Target, a bacterial type II toxin-antitoxin system toxin of the RelE/ParE family (possibly one domain of it): MKFIETKHLLGQIHSLNERFPKIDHDWQDFEETFSVQLGISLGEGVYKFRCKNSSIPTGKSGGFRIIVKVFENKVLPLMIYSKTDISNVSKVQIITALKKVLEEL
Starting binder, a nanobody (VHH) of 123 residues: QVQLVESGGGLVQAGGSLRLSCAASGRTSSIRTMGWFRQAPGKERESVAAISVRVDYTHYADSVKGRFTISRDNSKNTVYLQMNSLKPEDTAVYYCAATRSSFSIYAERYKYWGQGTQVTVSS

Residues were numbered sequentially along each chain as shown, not by an antibody numbering scheme. The binder sat mainly against helical parts of the target, with neighboring loops contributing at the edges. In the starting design, Arg32 in the first binding loop (CDR1) paired with the acidic target residues Glu5 and Glu31. In CDR2, Arg54 formed a salt bridge with target Glu5, Val55 lay against target Glu5, Thr6 and Lys7, Asp56 paired with target Lys7, and Tyr57 and His59 covered the patch around target Leu10, Gly11 and His14. The long CDR3 loop reached target Leu10, Pro21, Asp24 and Gln28 through Ser101, Ser102, Phe103, Ser104, Tyr106 and Arg109.

All structures and all changes in binding described here were computed by a model; none was observed in an experiment. Each variant was compared with the template, meaning the best design up to that point, and its swaps were carried forward only if it was predicted to surpass that template.

The first variant had methionine in place of Phe103, in CDR3. The phenylalanine had rested on target Leu10, a greasy residue on the helical face. The variant scored far below the template, which was kept. The model gave no reliable placement for the methionine, so its contacts could not be read. Losing the aromatic ring was a possible cause, since methionine is also hydrophobic but flexible and not aromatic.

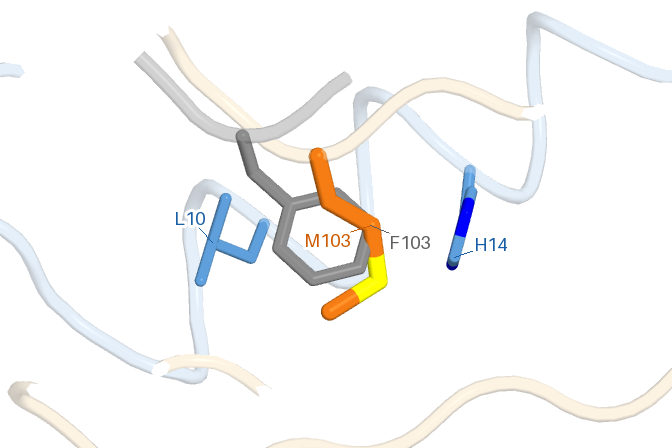
Methionine in place of Phe103, with the old side chain in gray, the new one in orange and target residues Leu10 and His14 in blue. The close-ups each come from a single predicted structure, whose polar contacts are dashed; the discussion ignores those that don't recur across predictions.

Next, two CDR3 swaps were made together: glycine in place of Ser101 and valine in place of Phe103. Ser101 had lain against target Gln28, and Phe103 against target Leu10. Predicted affinity decreased greatly, and the template stayed as it was. Neither new residue was placed with confidence. Valine is smaller than phenylalanine and has no ring, which may have left target Leu10 less well covered, but the pair did not show how much each swap contributed.

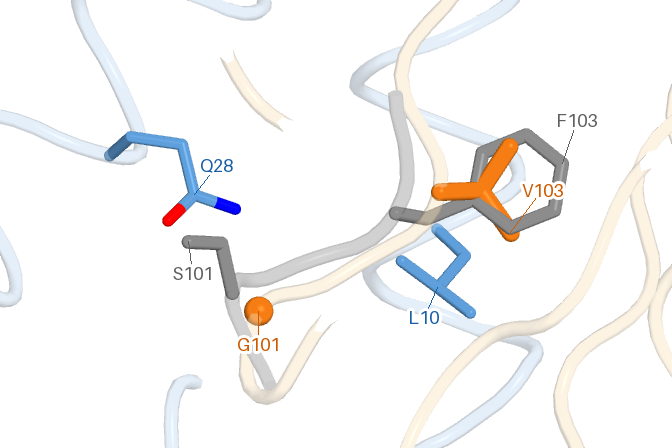
Glycine in place of Ser101 and valine in place of Phe103, near target residues Leu10 and Gln28.

Attention then moved to CDR2, with arginine in place of Tyr57. The tyrosine had covered target Leu10, Gly11 and His14, and its side chain had hydrogen-bonded to the backbone of Leu10. This swap was predicted to be severely damaging and was not kept. The model could not settle the arginine's position. A charged side chain probably suited this partly greasy patch less well than an aromatic one with a single polar group.

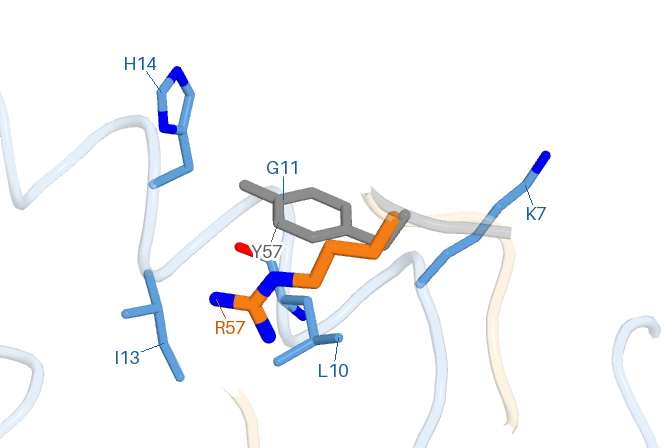
Arginine in place of Tyr57, laid onto the earlier design's pose, with target residues Lys7, Leu10, Gly11, Ile13 and His14.

The same position was changed again, this time to asparagine, together with arginine in place of Tyr106 in CDR3. Tyr106 had lain against target Asp24 and hydrogen-bonded through its side chain to the backbone of target Pro21. The variant was predicted to bind much more weakly than the template, which remained unchanged. No dependable contacts were available for either new residue. Asparagine is small and not aromatic, so the loss of Tyr57 may have contributed, but the effect of Arg106 could not be separated from it.

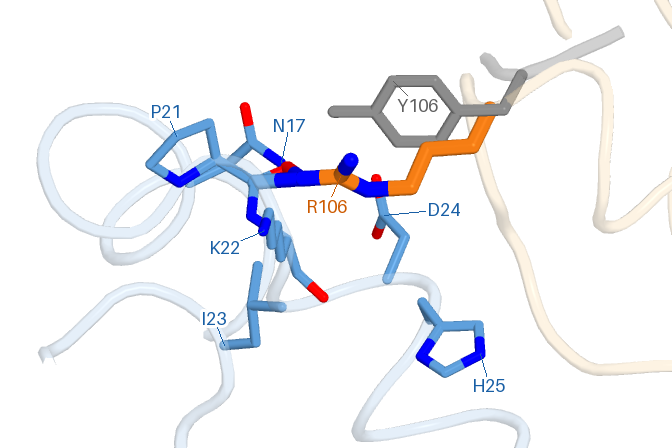
Arginine in place of Tyr106, with target residues Asn17, Pro21, Lys22, Ile23, Asp24 and His25.

Glycine was then put in place of Ser102. The serine had made two kinds of hydrogen bond to target Gln28, one from its backbone and one from its side chain. The variant scored below the template and was set aside. Glycine kept the backbone bond but, having no side chain, could not make the other, which may account for the drop. Arg109 of the binder also came to rest on target His25.

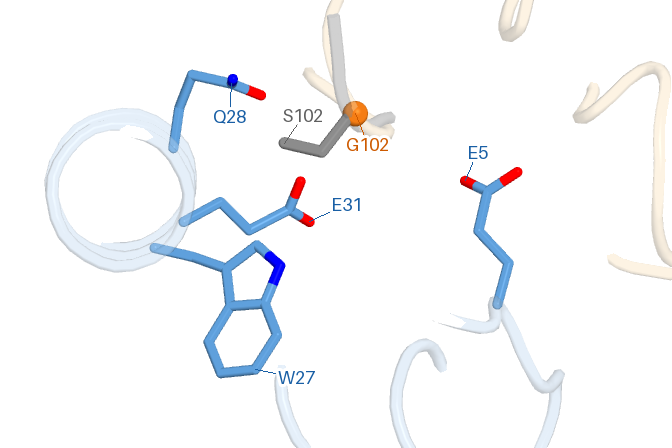
Glycine in place of Ser102, with target residues Glu5, Trp27, Gln28 and Glu31.

Two positions on different loops changed in the next variant: asparagine in place of Arg32 and tyrosine in place of Arg109. Arg32 had held salt bridges with target Glu5 and Glu31, while Arg109 had lain against target Gln28. The combination was predicted to be highly damaging, and neither swap was retained. The new contacts were not resolved. Asparagine carries no charge, so it could not have kept the salt bridges, though the share owed to Tyr109 remained unknown.

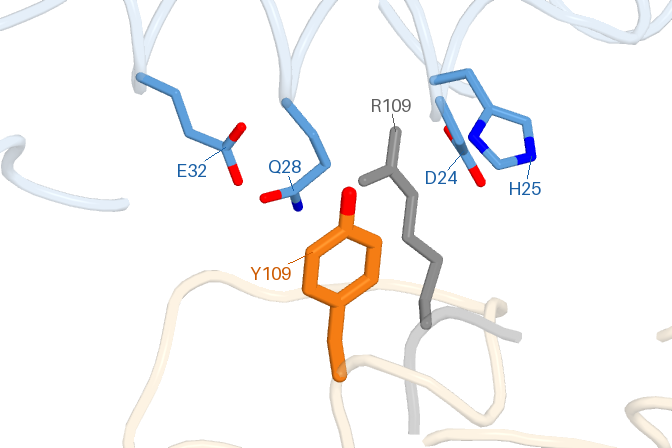
Tyrosine in place of Arg109, with target residues Asp24, His25, Gln28 and Glu32.

A milder change followed, with valine in place of Ile105 in CDR3. The isoleucine had made only slight contact with target Asp24. This swap was predicted to be tolerated: the variant scored level with the template, and isoleucine was kept. The backbone at Val105 now hydrogen-bonded to target Asp24. The two side chains are similar in size and greasiness, which probably explains why so little changed.

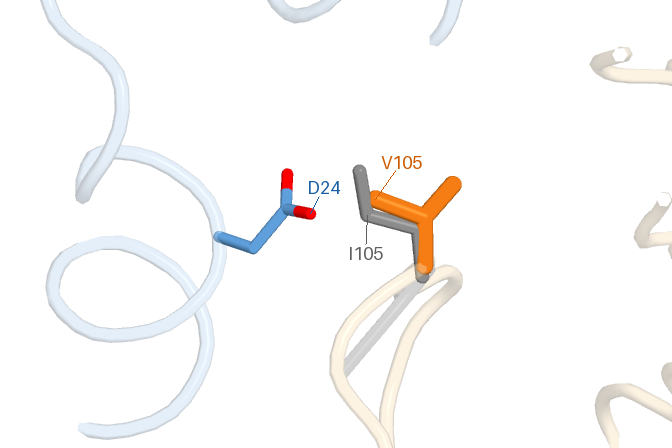
Valine in place of Ile105, with target residue Asp24.

Lysine in place of Arg109 preserved the positive charge at a position that had lain against target Gln28. Predicted affinity nevertheless decreased, and the arginine stayed. Lys109 turned to target His25, resting on it and forming a hydrogen bond, while Ser101 lost its contact with target Gln28. Since both residues are positively charged, charge alone did not explain the result; the shift away from Gln28 may have mattered.

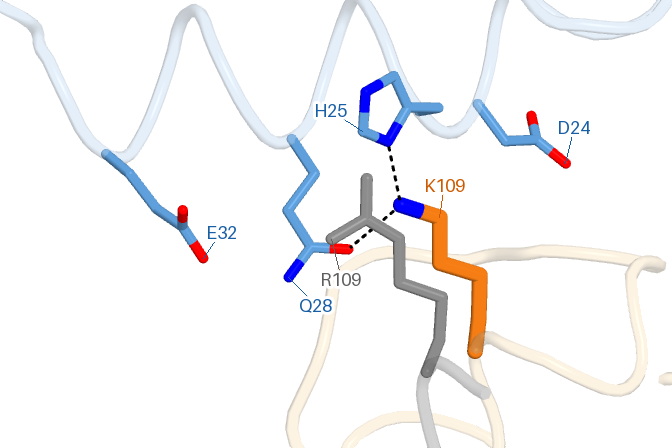
Lysine in place of Arg109, with target residues Asp24, His25, Gln28 and Glu32.

Asparagine in place of Arg32 was then tested with a different partner, glutamate in place of Asp56. Arg32 had paired with target Glu5 and Glu31, and Asp56 with target Lys7. The variant scored far below the template, and both original residues were kept. The model offered no trustworthy placement for either replacement. Glutamate retains the negative charge of aspartate, whereas asparagine gives up that of arginine, so the lost charge at position 32 was the more likely problem, though not a proven one.

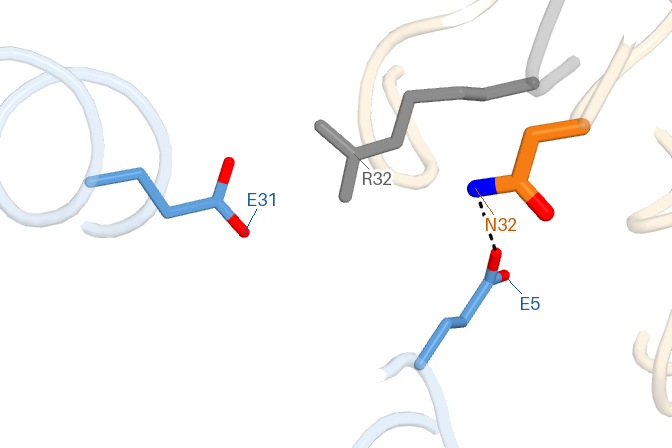
Asparagine in place of Arg32, with target residues Glu5 and Glu31.

Position 106 was examined by itself, with isoleucine in place of Tyr106. The tyrosine had touched target Asp24 and hydrogen-bonded to the backbone of target Pro21. The variant was predicted to bind more weakly, and tyrosine remained in the template. Ile106 still lay against target Asp24 but made no hydrogen bond to Pro21, as expected of a side chain with no polar group. A new hydrogen bond between binder His59 and target His14 did not make up the difference.

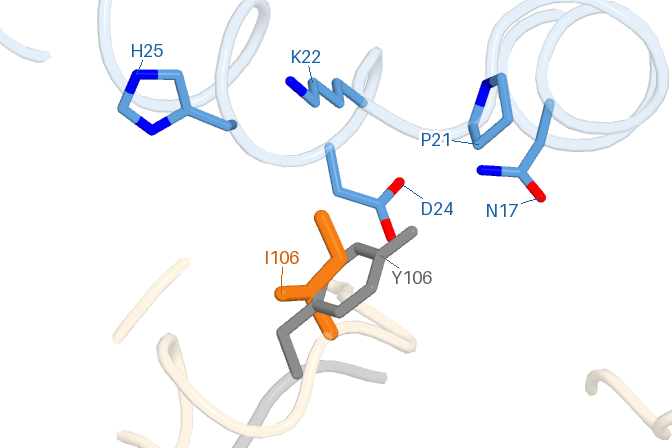
Isoleucine in place of Tyr106, with target residues Asn17, Pro21, Lys22, Asp24 and His25.

Tyrosine was next introduced twice, in place of both Arg32 and Arg109. The first arginine had served target Glu5 and Glu31, the second target Gln28. The double swap was predicted to be strongly damaging, and the template did not change. Neither tyrosine was confidently placed. Tyrosine is larger than asparagine but equally unable to form the salt bridges of Arg32, which was consistent with a need for charge there; the contribution of Tyr109 was again not isolated.

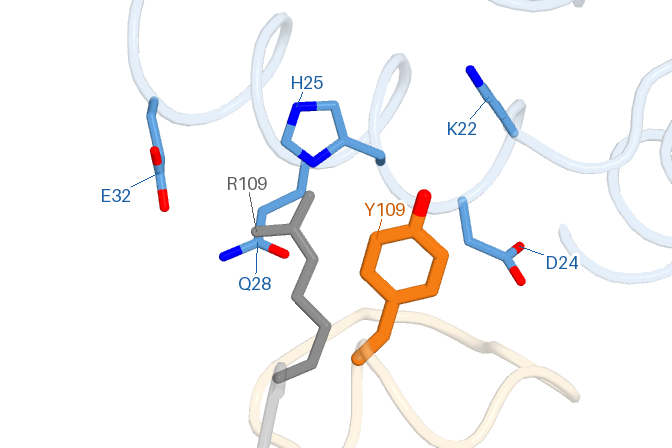
Tyrosine in place of Arg109, with target residues Lys22, Asp24, His25, Gln28 and Glu32.

Aspartate then replaced two CDR3 residues, Ser102 and Arg109. Ser102 had been hydrogen-bonded to target Gln28 and Arg109 had lain against the same residue. Predicted affinity fell sharply, so neither aspartate was carried forward. Their contacts could not be determined. Added negative charge close to the acidic target residues Asp24 and Glu31 may have been unfavorable, although the two swaps could not be told apart.

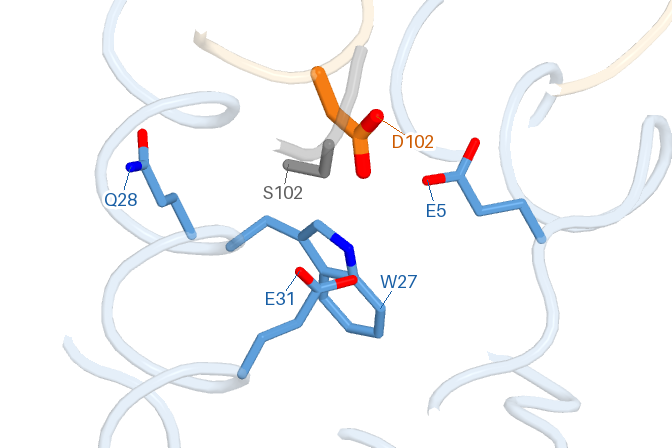
Aspartate in place of Ser102, with target residues Glu5, Trp27, Gln28 and Glu31.

Another pair combined alanine in place of Ser102 with arginine in place of Tyr106. The serine had supplied the hydrogen bonds to target Gln28, and the tyrosine had reached target Asp24 and the backbone of Pro21. This variant scored far above the template, and both swaps were carried forward. Arg106 hydrogen-bonded to the backbone of target Asn17 and Glu18 and lay against Pro21, while Ala102 made only light contact with target Glu5, Leu10, Ile13 and Trp27. Elsewhere, Arg54 and Val55 gained contacts with target Glu5 and Leu10 respectively, and Tyr57 exchanged its bond to the backbone of Leu10 for one to His14. Arginine's long, polar side chain probably helped at position 106, but the two swaps were never separated. Arg106 had also been present in the failed pairing with Asn57, which made the loss of Tyr57 a likelier cause of that failure.

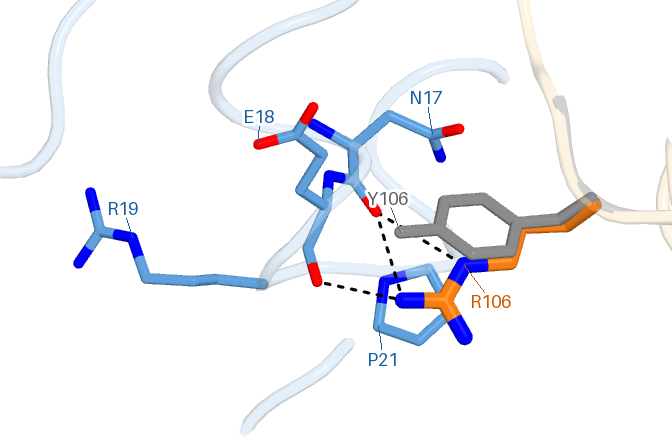
Arginine in place of Tyr106, with the old binder laid onto the new pose and target residues Asn17, Glu18, Arg19 and Pro21.

Serine was tried in place of Arg109, which in the new template formed a salt bridge with target Asp24. The swap was predicted to be advantageous, and Ser109 joined the template. It kept a hydrogen bond to target Asp24 in place of the salt bridge. The contacts did not explain the gain, since exchanging a salt bridge for a hydrogen bond would not ordinarily be expected to help.

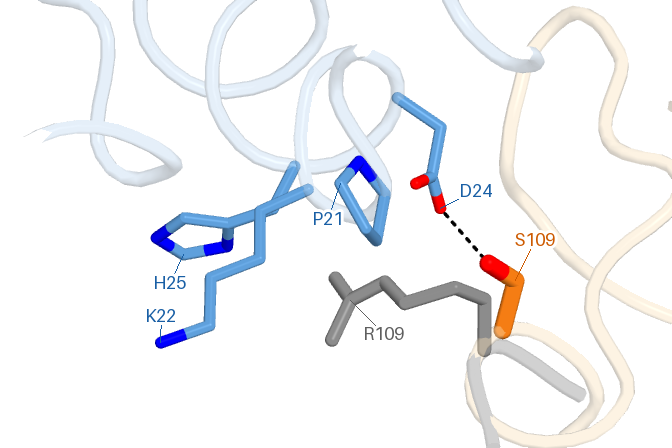
Serine in place of Arg109, with target residues Pro21, Lys22, Asp24 and His25.

Alanine in place of Ser104 came next. The serine had hydrogen-bonded to target Asn17 and rested on Asp24. The variant scored about the same as the template, and serine was retained. Ala104 still touched Asp24 but lost the bond to Asn17. Contacts also moved nearby: Ile105 met target Asn17, and Arg106 reached Lys22 and the backbone of Pro21, while Val55 and Phe103 both left Leu10. These gains and losses may have roughly balanced.

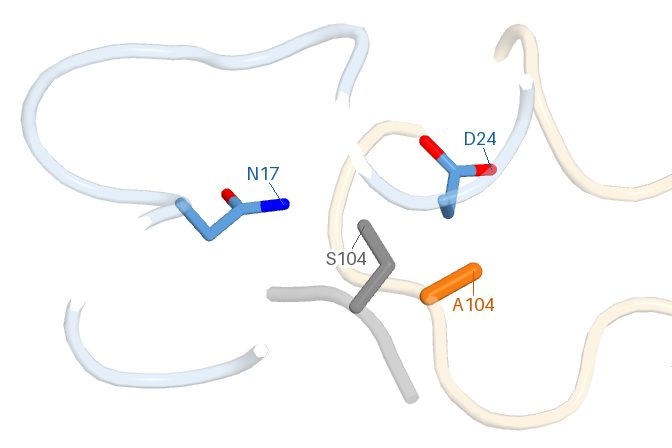
Alanine in place of Ser104, with target residues Asn17 and Asp24.

Two larger side chains were then brought in together, arginine in place of Ser101 and tryptophan in place of Phe103. Ser101 had been hydrogen-bonded to target Asp24, and Phe103 had lain against target Leu10 and His14. The variant was predicted to bind more tightly, and both swaps entered the template. Arg101 formed a salt bridge with Asp24, a hydrogen bond with Gln28 and contact with His25. Trp103 stayed on Leu10 and His14 and added a hydrogen bond to His14. Opposite charge at position 101 and a large aromatic surface at 103 both plausibly helped, but their shares were not resolved.

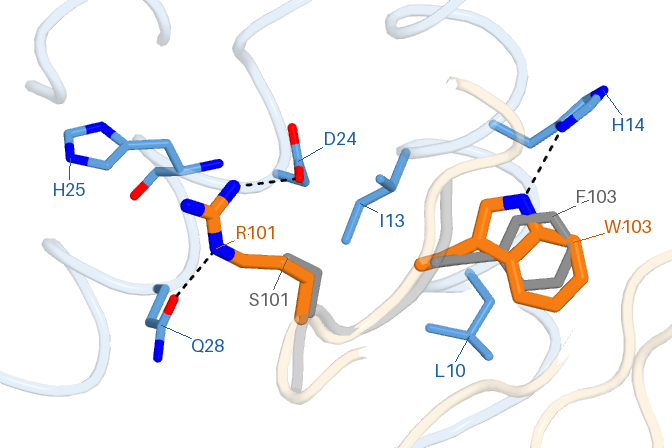
Arginine in place of Ser101 and tryptophan in place of Phe103, with target residues Leu10, Ile13, His14, Asp24, His25 and Gln28.

Leucine in place of Arg32 was paired with histidine in place of Val55. Arg32 had bridged target Glu5 and Glu31, and Val55 had lain against Glu5, Thr6, Lys7 and Leu10. The variant scored below the template, which was left unchanged. Leu32 found no steady partner on the target, as might be expected of an uncharged residue facing two glutamates. His55 gained hydrogen bonds to Glu5, yet these did not offset the overall loss.

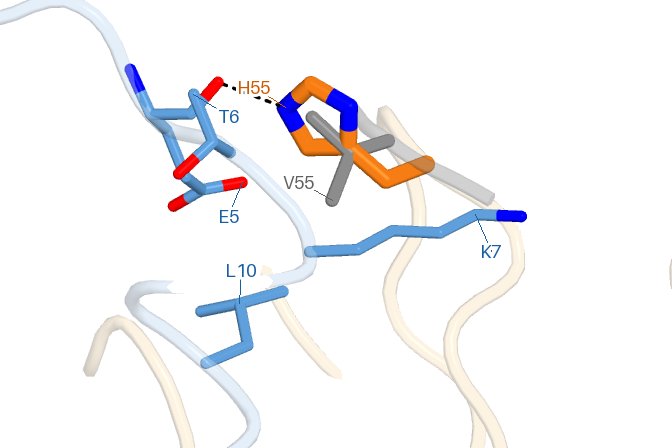
Histidine in place of Val55, with target residues Glu5, Thr6, Lys7 and Leu10.

The best design overall was therefore the template holding arginine at 101, alanine at 102, tryptophan at 103, arginine at 106 and serine at 109. It was predicted to bind far more tightly than the starting design, with a confidently modelled interface.

Final binder: QVQLVESGGGLVQAGGSLRLSCAASGRTSSIRTMGWFRQAPGKERESVAAISVRVDYTHYADSVKGRFTISRDNSKNTVYLQMNSLKPEDTAVYYCAATRRAWSIRAESYKYWGQGTQVTVSS

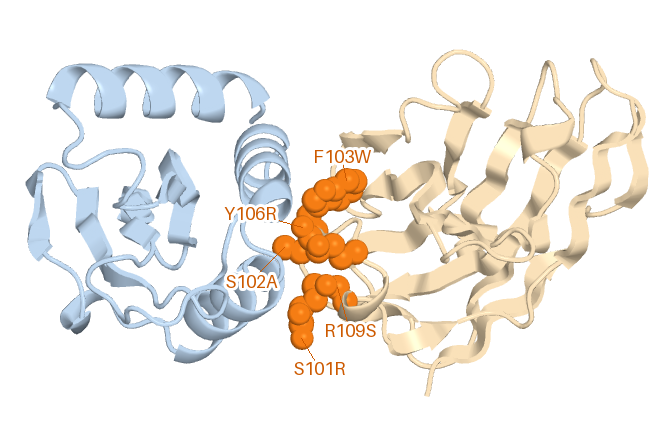
The whole final complex, with the target in pale blue, the binder in pale orange and the side chains that differ from the start as orange spheres.

Taken together, the predictions favored a binder that matched a greasy patch flanked by acidic residues. At the patch, around target Leu10 and His14, they favored aromatic side chains: tyrosine at position 57, where arginine failed alone and asparagine failed in a pair, and tryptophan or phenylalanine at 103, where methionine failed alone and valine failed in a pair. Val55 added contact at the patch's edge.

Toward target Glu5 and Glu31, the predictions favored a positive charge at position 32. Asparagine, tyrosine and leucine all accompanied losses there, though always beside a second swap. Arg54 also paired with Glu5 in the final model. Near target Asp24 and Gln28, arginine at 101 appeared in a favorable pair, and arginine at 106 did so by reaching the backbone of Asn17 and Glu18, where a purely greasy isoleucine had done worse than tyrosine.

Some positions called for restraint. Serine was favored at 109 once Ala102 and Arg106 were in place, whereas lysine had been unfavorable in the original setting. At 102, alanine was accepted in a successful pair, while glycine was unfavorable alone and aspartate came with a large loss in a pair. Positions 104 and 105 tolerated small changes. The predictions advised most clearly against removing the aromatic residues over Leu10, and, with less certainty, against giving up the charge facing the two glutamates or adding negative charge near Asp24.